The target was an ead/Ea22-like family protein from the Enterobacter cloacae complex.

Target sequence: MSNIDKRALREAAAKHGDDDILALLDELEAAEKRISEQKEVMRQAASDISYAIFNLTGSDLSRLQPGVVETTDPTDTALIAERNLRAAAAGNGE

Starting minibinder: SSEIEELLRAIEEVLDVAENPPAPKRELLRAIADLLRAIAGLLRLINNPEADEDEIDRAVEAIRRASRRLMSLVARYRASGGSWRRRRRRQ

Modelled complex:
């Protein structure tokens, strides 16, 4: 449900005094805020990992060959985990 | 989901390799693995409809704590130039 649709529903519910709908919209917005905060925490952690790897090796995600999902190199393993974490934080991993 | 499984697999591989890294880098790699484990904990909770907010709050704090430790170790590594031996007393 888009922000425009939520605003329109909230306005209609408020006009008609539909307290049950208003309460559900409050719960939805609280849940969306929690999801956004969780994503931000994960993005910051990925940045910290990237910084640590760069200080350790001088390398970053650009070193990782496209499509690599397994390796014996611990730096590559950490880079694969960073890539997967960034995907999860963006929500395209579902 | 496959992303959570891939993250957990990556954490296990880092931990397996961290048993034998060169000594000056071992603590950094272990701190990275600990942070990844904390993140996997949060990911399991957000996919569990029965997880409560106190569990999620503790998982977020665990990530923040692991991140602070990692950054502290990076700062020490940068300051030492890899010379953990600088602090040993000459006798």
């Amino acid at each position: 449900m888009s922000n425009i649709d939520k605003r329109a529903l909230r306005e209609a519910a408020a006009k008609h005094g539909d307290d049950d709908i208003l309460a559900l919209l409050d719960e939805l917005e609280a849940a969306e805020k929690r999801i956004s905060e969780q994503k931000e925490v994960m993005r910051q952690a990925a940045s910290d990992i990237s910084y640590a790897i760069f200080n350790l090796t001088g390398s970053d995600l650009s070193r990782l060959q496209p499509g690599v999902v397994e390796t014996t190199d611990p730096t590559d393993t950490a880079l694969i985990a960073e890539r997967n974490l960034r995907a999860a934080a963006a929500g395209n991993g579902e | 989901s496959s992303e959570i499984e891939e993250l957990l697999r990556a954490i296990e591989e880092v931990l397996d390799v961290a048993e034998n890294p060169p000594a000056p880098k071992r603590e950094l790699l272990r701190a990275i693995a600990d942070l990844l484990r904390a993140i996997a904990g949060l990911l399991r909770l957000i996919n569990n409809p029965e997880a409560d907010e106190d569990e999620i709050d503790r998982a977020v704090e665990a990530i923040r704590r692991a991140s602070r430790r990692l950054m502290s170790l990076v700062a020490r590594y940068r300051a030492s130039g890899g010379s953990w031996r600088r602090r040993r007393r000459r006798q």

Every structure and binding outcome here was predicted by computation, and none was measured in an assay.

Here's what the first step, Leu29→Ile, Val74→Ile and Tyr77→Thr, did to this binder: it lowered the predicted affinity. Originally, binder Leu29 lay against target Leu56 and Pro74, binder Val74 met target Tyr51, Ala52 and Asn55, and binder Tyr77 only grazed the surface. The variant could not be placed reliably on the target, so its contacts offered no explanation. The starting design remained the parent sequence, the best so far and the basis for further mutations.

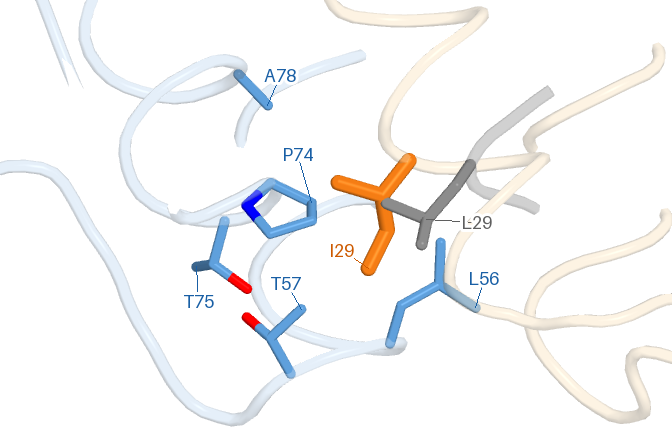
Leu29→Ile, with the old side chain in gray, the new one in orange, and target Leu56, Thr57, Pro74, Thr75 and Ala78 in blue. Throughout, dashed lines are the polar contacts of just the one model drawn; the text follows the consensus of the predictions, so the two can differ.

In step two, the combination of Glu13→Arg, Leu29→Phe, Ile46→Asn and Arg85→Gly helped predicted binding greatly. On the binder's second helix, Phe29 covered target Pro74, Thr75 and Ala78, while Asn46 hydrogen-bonded to target Gln38, which isoleucine had scarcely reached. On the first helix, Arg13 donated a hydrogen bond to the backbone of target Val69. Binder loop position 85 made no lasting contact either way. A broader nonpolar surface and new polar partners may both have contributed, and all four mutations entered the parent sequence.

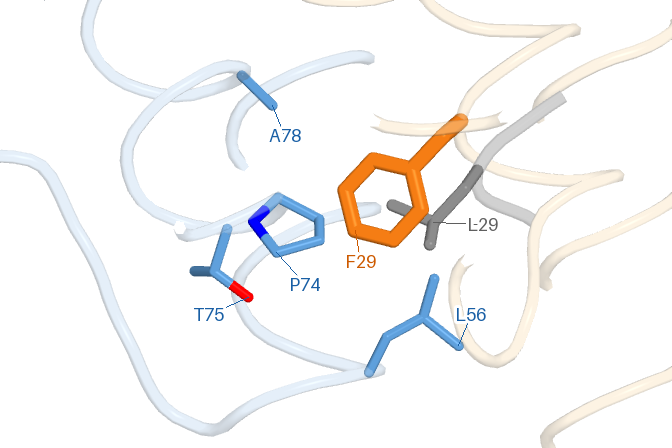
Leu29→Phe beside target Leu56, Pro74, Thr75 and Ala78.

Step three swapped in Ala10→Gln and Leu28→Ile, and the design ended up a stronger predicted binder. Binder Ala10 had rested on target Ala81, whereas the longer glutamine reached the backbone of target Val69 with a hydrogen bond. Binder Ile28 met target Leu56 as leucine had. Nearby, binder Phe29 and Ile32 gained contact with target Ile53, so the benefit may have been partly indirect. Both mutations were carried forward.

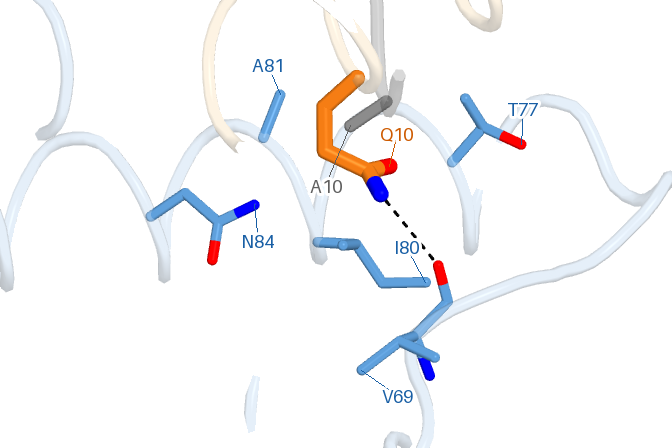
Ala10→Gln with target Val69, Thr77, Ile80, Ala81 and Asn84.

Next, Glu3→Asp, Ile32→Val and Ile63→Thr seemed to diminish the modelled affinity sharply. Valine is one carbon smaller than isoleucine, and at binder position 32 it kept target Ile49 but lost Ile53. On the third helix, Thr63 still met target Val41, though it brought a hydroxyl to a nonpolar partner. Binder position 3 had no stable contact before or after. Poorer hydrophobic packing was a plausible cause, and the parent sequence stood.

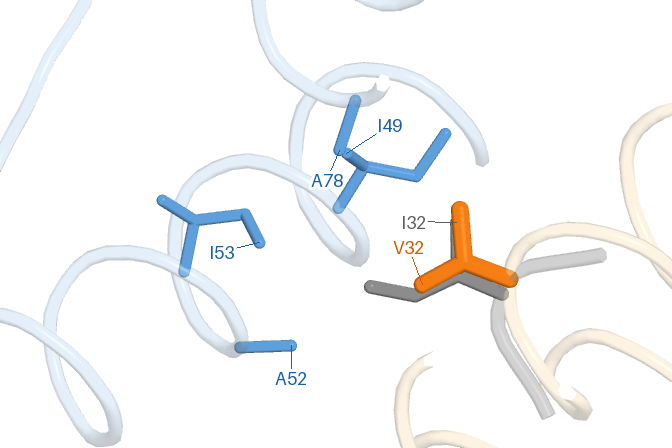
Ile32→Val facing target Ile49, Ala52, Ile53 and Ala78.

For the Val17→Gln, Leu36→Ile, Val60→Met and Ser67→Arg variant, the computed affinity declined. Binder Ile36 held on to target Ile49 and Ala81 but gave up Leu85. Yet binder Met60 settled against target Glu37 and Val41, and binder Arg67 replaced serine's hydrogen bond to target Asp48 with a salt bridge, also bonding to target Gln44. Binder loop position 17 stayed unengaged. The added contacts apparently did not repay the cost of these mutations, and none was kept.

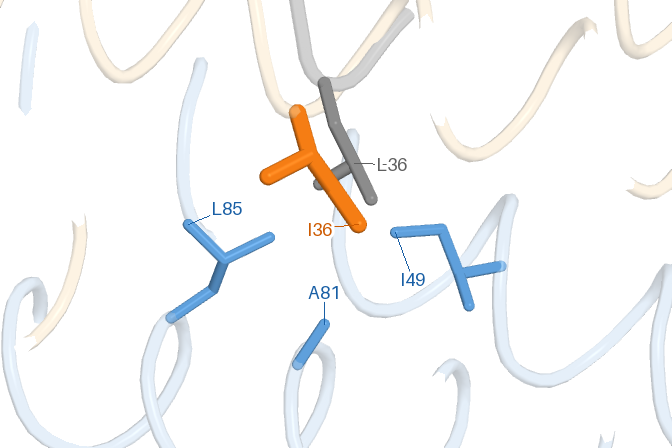
Leu36→Ile among target Ile49, Ala81 and Leu85.

It seemed that Val17→Lys, Pro24→Trp, Ile39→Trp and Trp84→Leu, when placed in the parent sequence, were very unfavorable to predicted binding. Binder Trp39 kept isoleucine's partners, target Met42 and Leu85, and added Asn84 and Ala88. Binder Trp24 reached target Leu56, while Lys17 and Leu84 offered little. Meanwhile, binder Phe29 lost target Leu56, binder Ile32 lost target Ile53, and binder Val74 lost target Asn55. Perhaps the bulky rings made their contacts at the expense of the existing fit. The set was dropped.

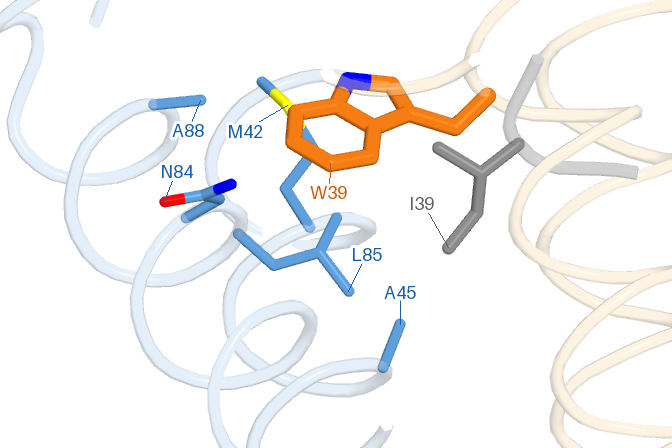
Ile39→Trp with target Met42, Ala45, Asn84, Leu85 and Ala88.

Here's what Leu36→Trp, Arg64→Ile, Val74→Thr and Arg78→Lys did in step seven: they cut the predicted affinity steeply. Binder Trp36 and Thr74 kept their predecessors' partners, and position 64 lost only a glancing touch. Binder Arg78 had hydrogen-bonded to target Tyr51 and Asn55, but lysine, lacking arginine's broad, flat tip, held only Tyr51. Binder Phe29 and Ile32 also came away from target Ile53, possibly because the tryptophan needed more room. The parent sequence was unchanged.

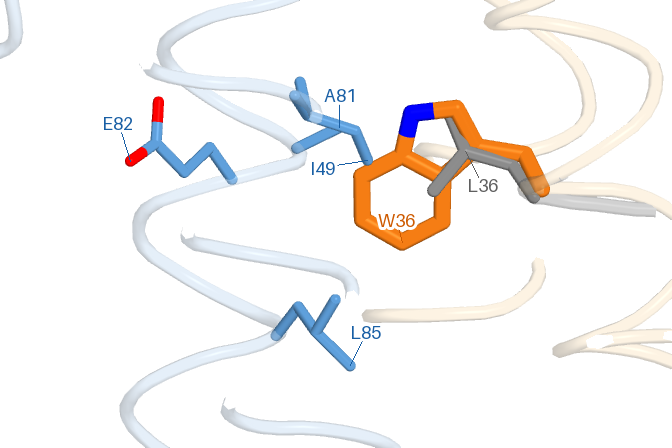
Leu36→Trp against target Ile49, Ala81, Glu82 and Leu85.

In step eight, the Glu6→Ile, Leu36→Thr, Arg78→His and Ser83→Ala changes hurt modelled binding badly. Binder Leu36 had spanned target Ile49, Ala81 and Leu85, but the small, polar threonine merely brushed Ile49. Binder His78 lost the hydrogen bonds to target Tyr51 and Asn55. These losses probably outweighed the new contact between binder Ile6 and target Asn84, while binder Ala83 stayed off the interface. Nothing was carried forward.

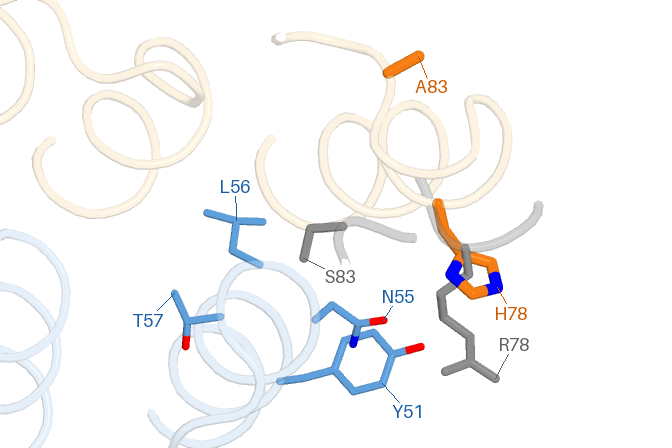
Arg78→His and Ser83→Ala, shown with target Tyr51, Asn55, Leu56 and Thr57.

With Arg13→Glu, Leu35→Ile, Leu36→Ile and Leu70→Ser swapped in, the design ended up a far weaker predicted binder. Binder Ile35 lost target Ala45, and binder Ile36 retained only target Ala81. Binder Leu70 had lain across target Asp48, Ile49 and Ala52, whereas serine hardly reached Ala52. Binder Arg13 by then had no steady partner to lose. The likeliest reading was that the nonpolar center had been thinned out, since even isoleucine, with leucine's atoms but an earlier branch, fills space differently. The parent sequence stayed.

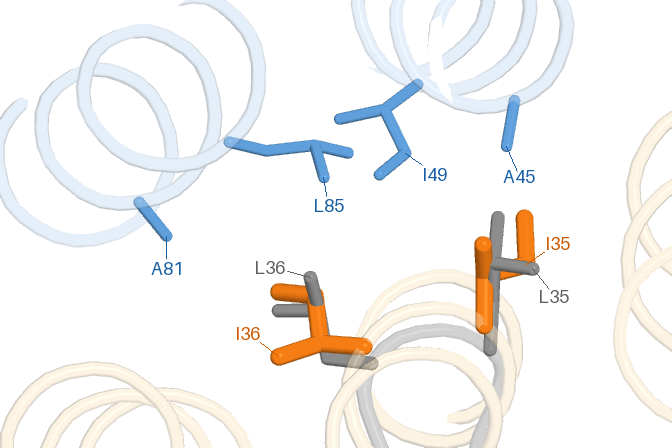
Leu36→Ile and Leu35→Ile beside target Ala45, Ile49, Ala81 and Leu85.

In step ten, Asn46→Ile and Trp84→Pro seemed to diminish the computed affinity. Binder Ile46 touched target Gln38 but could not hydrogen-bond to it as asparagine had. Binder loop position 84 had no persistent contact in either form. A nonpolar side chain may have been a poor neighbor for the target's amide, although this step did not separate the two mutations. The pair was set aside.

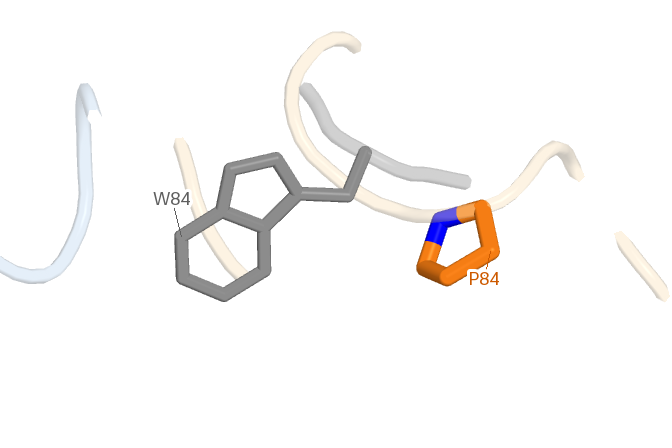
Trp84→Pro, with the old binder laid onto the new pose and no target residue near enough to draw.

For the Arg9→Ser, Ile32→Val, Ile63→Thr and Tyr77→Glu variant, the predicted affinity fell a long way, and the parent sequence was retained. Binder Val32 again lost target Ile53, and binder Thr63 again sat on target Val41. Binder Glu77 gave up the tyrosine's contact with target Leu56, while binder position 9 remained free. Sharing Val32 and Thr63 with step four cast suspicion on that pair, without showing which mattered more.

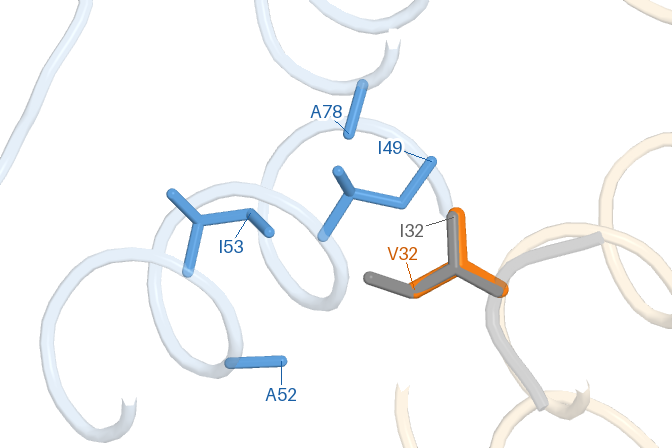
Ile32→Val with target Ile49, Ala52, Ile53 and Ala78.

It seemed that Glu6→Lys, Leu7→Phe, Ile28→Tyr and Leu70→Trp, placed in the parent sequence, were strongly unfavorable to modelled binding. Beforehand, binder Leu7 had touched target Asn84, binder Ile28 had met target Leu56, and binder Leu70 had fitted against target Asp48, Ile49 and Ala52. Aromatic rings might have crowded those sites, but no trustworthy arrangement of the complex emerged to check that idea. The mutations were discarded.

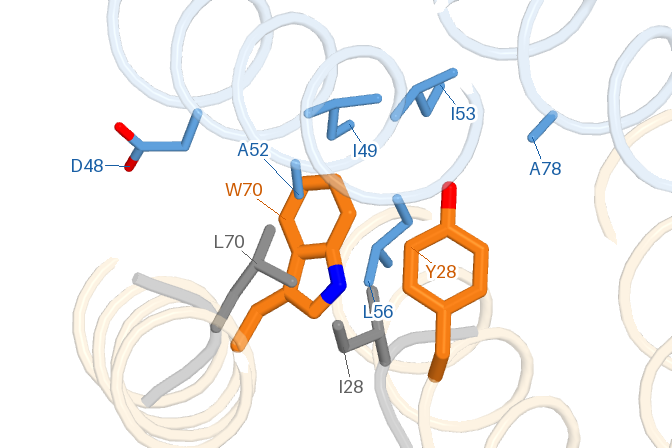
Leu70→Trp and Ile28→Tyr with target Asp48, Ile49, Ala52, Ile53, Leu56 and Ala78.

Here's what Glu6→Ile, Glu53→Leu and Trp84→Pro did in step thirteen: they raised the predicted affinity. On the binder's third helix, Glu53 had formed a salt bridge with target Arg34, and leucine now leaned against that residue instead. Arginine has a hydrocarbon stem, so it can accept a nonpolar neighbor. Binder positions 6 and 84 had no steady contacts before or after. The contacts did not clearly explain the gain, and all three mutations joined the parent sequence.

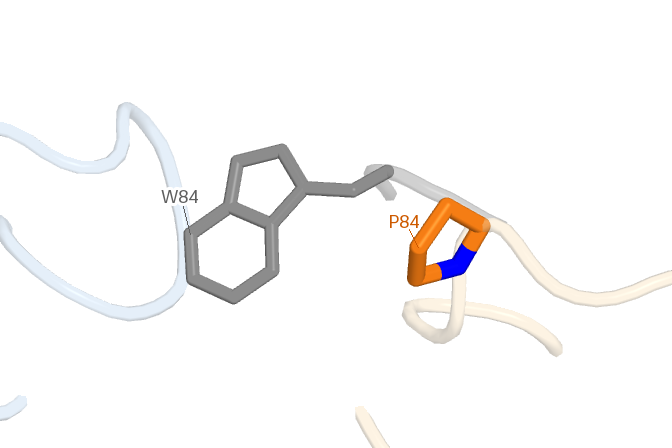
Trp84→Pro, with the earlier binder superimposed on the new pose and no target residue within drawing range.

The next changes, Arg13→Thr, Phe29→Ser and Ser67→His, hurt predicted binding severely. In the parent sequence, binder Arg13 now paired with target Glu70, binder Phe29 covered target Ile53, Leu56, Pro74 and Thr75, and binder Ser67 hydrogen-bonded to target Asp48. Losing the large ring was an obvious suspect, but the variant's placement was too uncertain to describe its contacts. It was not kept.

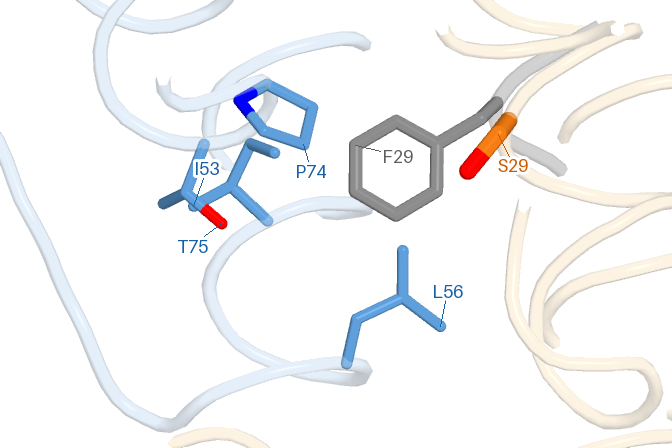
Phe29→Ser with target Ile53, Leu56, Pro74 and Thr75.

Step fifteen swapped in Arg13→Val, Asn46→Gln and Ile56→Trp, and the design was predicted to bind much like the parent sequence. Binder Val13 exchanged the salt bridge for packing against target Thr72, Pro74 and Thr77. Binder Gln46, also an amide, preserved the hydrogen bond to target Gln38. Binder Trp56 lay against target Arg34 and Gln38, where isoleucine had made only faint contact. Gains and losses may have cancelled, and the parent sequence stood.

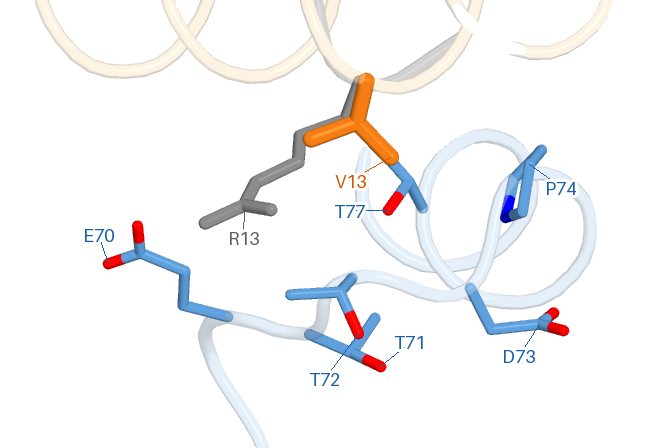
Arg13→Val near target Glu70, Thr72, Pro74 and Thr77.

Then Arg13→Thr, Leu42→Gln, Asn46→Lys and Ile56→Gln seemed to leave the computed affinity about intact. Binder Thr13 met target Thr72 and Thr77 in place of Glu70. Binder Gln42, Lys46 and Gln56 only skimmed target Gln38, so both the leucine's packing and the asparagine's hydrogen bond were gone. That bond was apparently dispensable here, with another polar side chain in its place. Tolerance of Thr13 also pointed toward binder position 29 or 67 as the trouble in step fourteen. The parent sequence did not change.

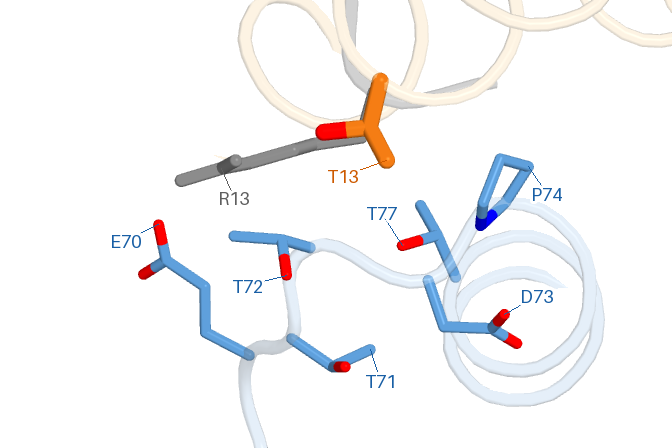
Arg13→Thr near target Glu70, Thr72, Pro74 and Thr77.

For the Asn46→Gln and Tyr77→Met variant, the predicted affinity held roughly steady. Binder Gln46 again hydrogen-bonded to target Gln38. Binder Met77 took over the tyrosine's contact with target Leu56 and added Asn55, suggesting that a flexible nonpolar chain could stand in for the ring. Neither mutation was adopted.

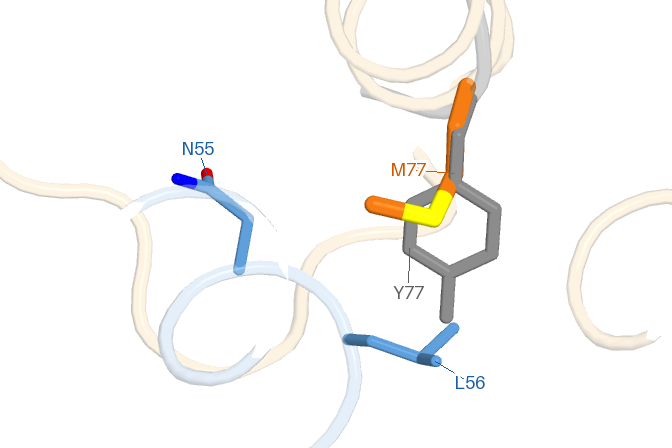
Tyr77→Met beside target Asn55 and Leu56.

It seemed that Phe29→Gln, Leu35→Tyr, Leu53→Gln and Ser67→Lys, in the parent sequence, were highly unfavorable to predicted binding. Of the ring's former partners, binder Gln29 kept only target Pro74, and binder Gln53 let go of target Arg34. Target Asp48 gained a hydrogen bond from binder Tyr35 and a salt bridge from binder Lys67, but target Ile49 lost contact with binder positions 35 and 70. The new polar links evidently could not replace the lost nonpolar packing, and the variant was dropped.

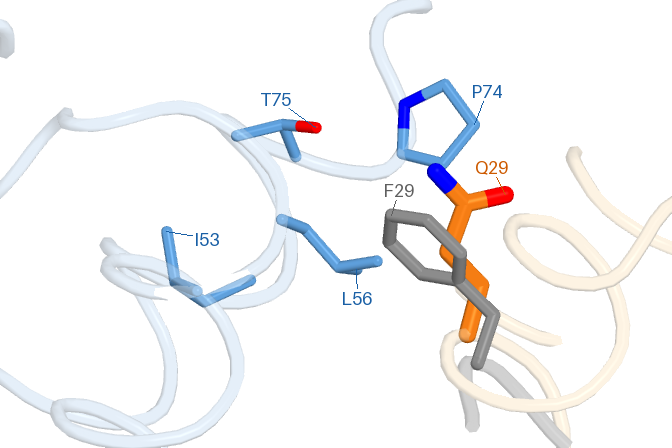
Phe29→Gln facing target Ile53, Leu56, Pro74 and Thr75.

Here's what Glu19→Arg and Ile63→Leu did to this binder: they kept the modelled affinity essentially unchanged. Binder loop position 19 found no steady partner with either charge. Binder Leu63 rested on target Val41 just as isoleucine had, suggesting that this site accepted either nonpolar shape. The parent sequence was retained.

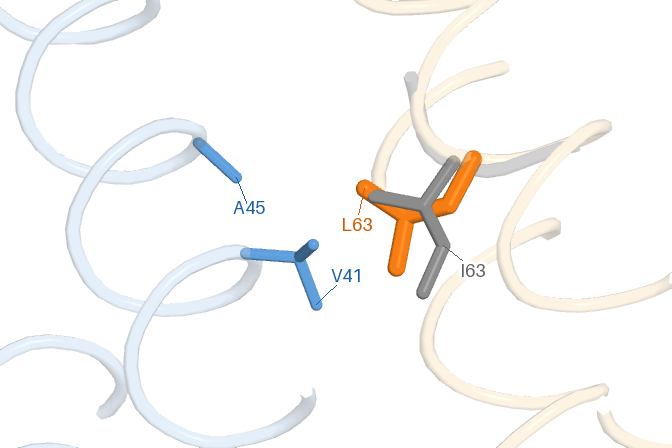
Ile63→Leu beside target Val41 and Ala45.

The best design overall came from step thirteen and was predicted to bind far better than the start, with a confidently modelled interface. It carried Glu6→Ile, Ala10→Gln, Glu13→Arg, Leu28→Ile, Leu29→Phe, Ile46→Asn, Glu53→Leu, Trp84→Pro and Arg85→Gly.

Its sequence was: SSEIEILLRQIERVLDVAENPPAPKREIFRAIADLLRAIAGLLRLNNNPEADLDEIDRAVEAIRRASRRLMSLVARYRASGGSPGRRRRRQ

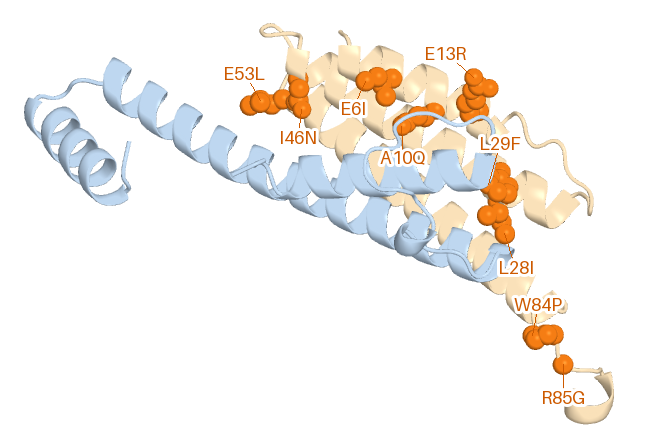
The whole final complex, with the target in pale blue, the binder in pale orange and the side chains that differ from the start as orange spheres.

So what did this target want? Mutations always came in groups, so each preference was an inference. Above all, the predictions favored a closely fitted nonpolar center: an aromatic binder Phe29 over target Ile53, Leu56, Pro74 and Thr75, binder Ile32 reaching target Ile49 and Ile53, and binder leucines 35, 36 and 70 along the surface formed by target Ala45, Ile49, Ala52 and Ala81.

Around that center, they favored a small binder Ser67 bonding to target Asp48, binder Arg78 bonding to target Tyr51 and Asn55, and binder Gln10, which ended up against target Thr77 and Ala81. Nonpolar side chains suited binder positions 53, 63 and 77, opposite target Arg34, Val41 and Leu56 respectively. Binder position 13 was permissive, and position 46 accepted several polar residues.

The predictions disfavored combinations that shrank the binder's central side chains or made them polar, replaced Leu36, enlarged Ser67, or put tryptophan at position 36, 39 or 70. Extra contacts did not rescue predicted binding when the central packing was disturbed.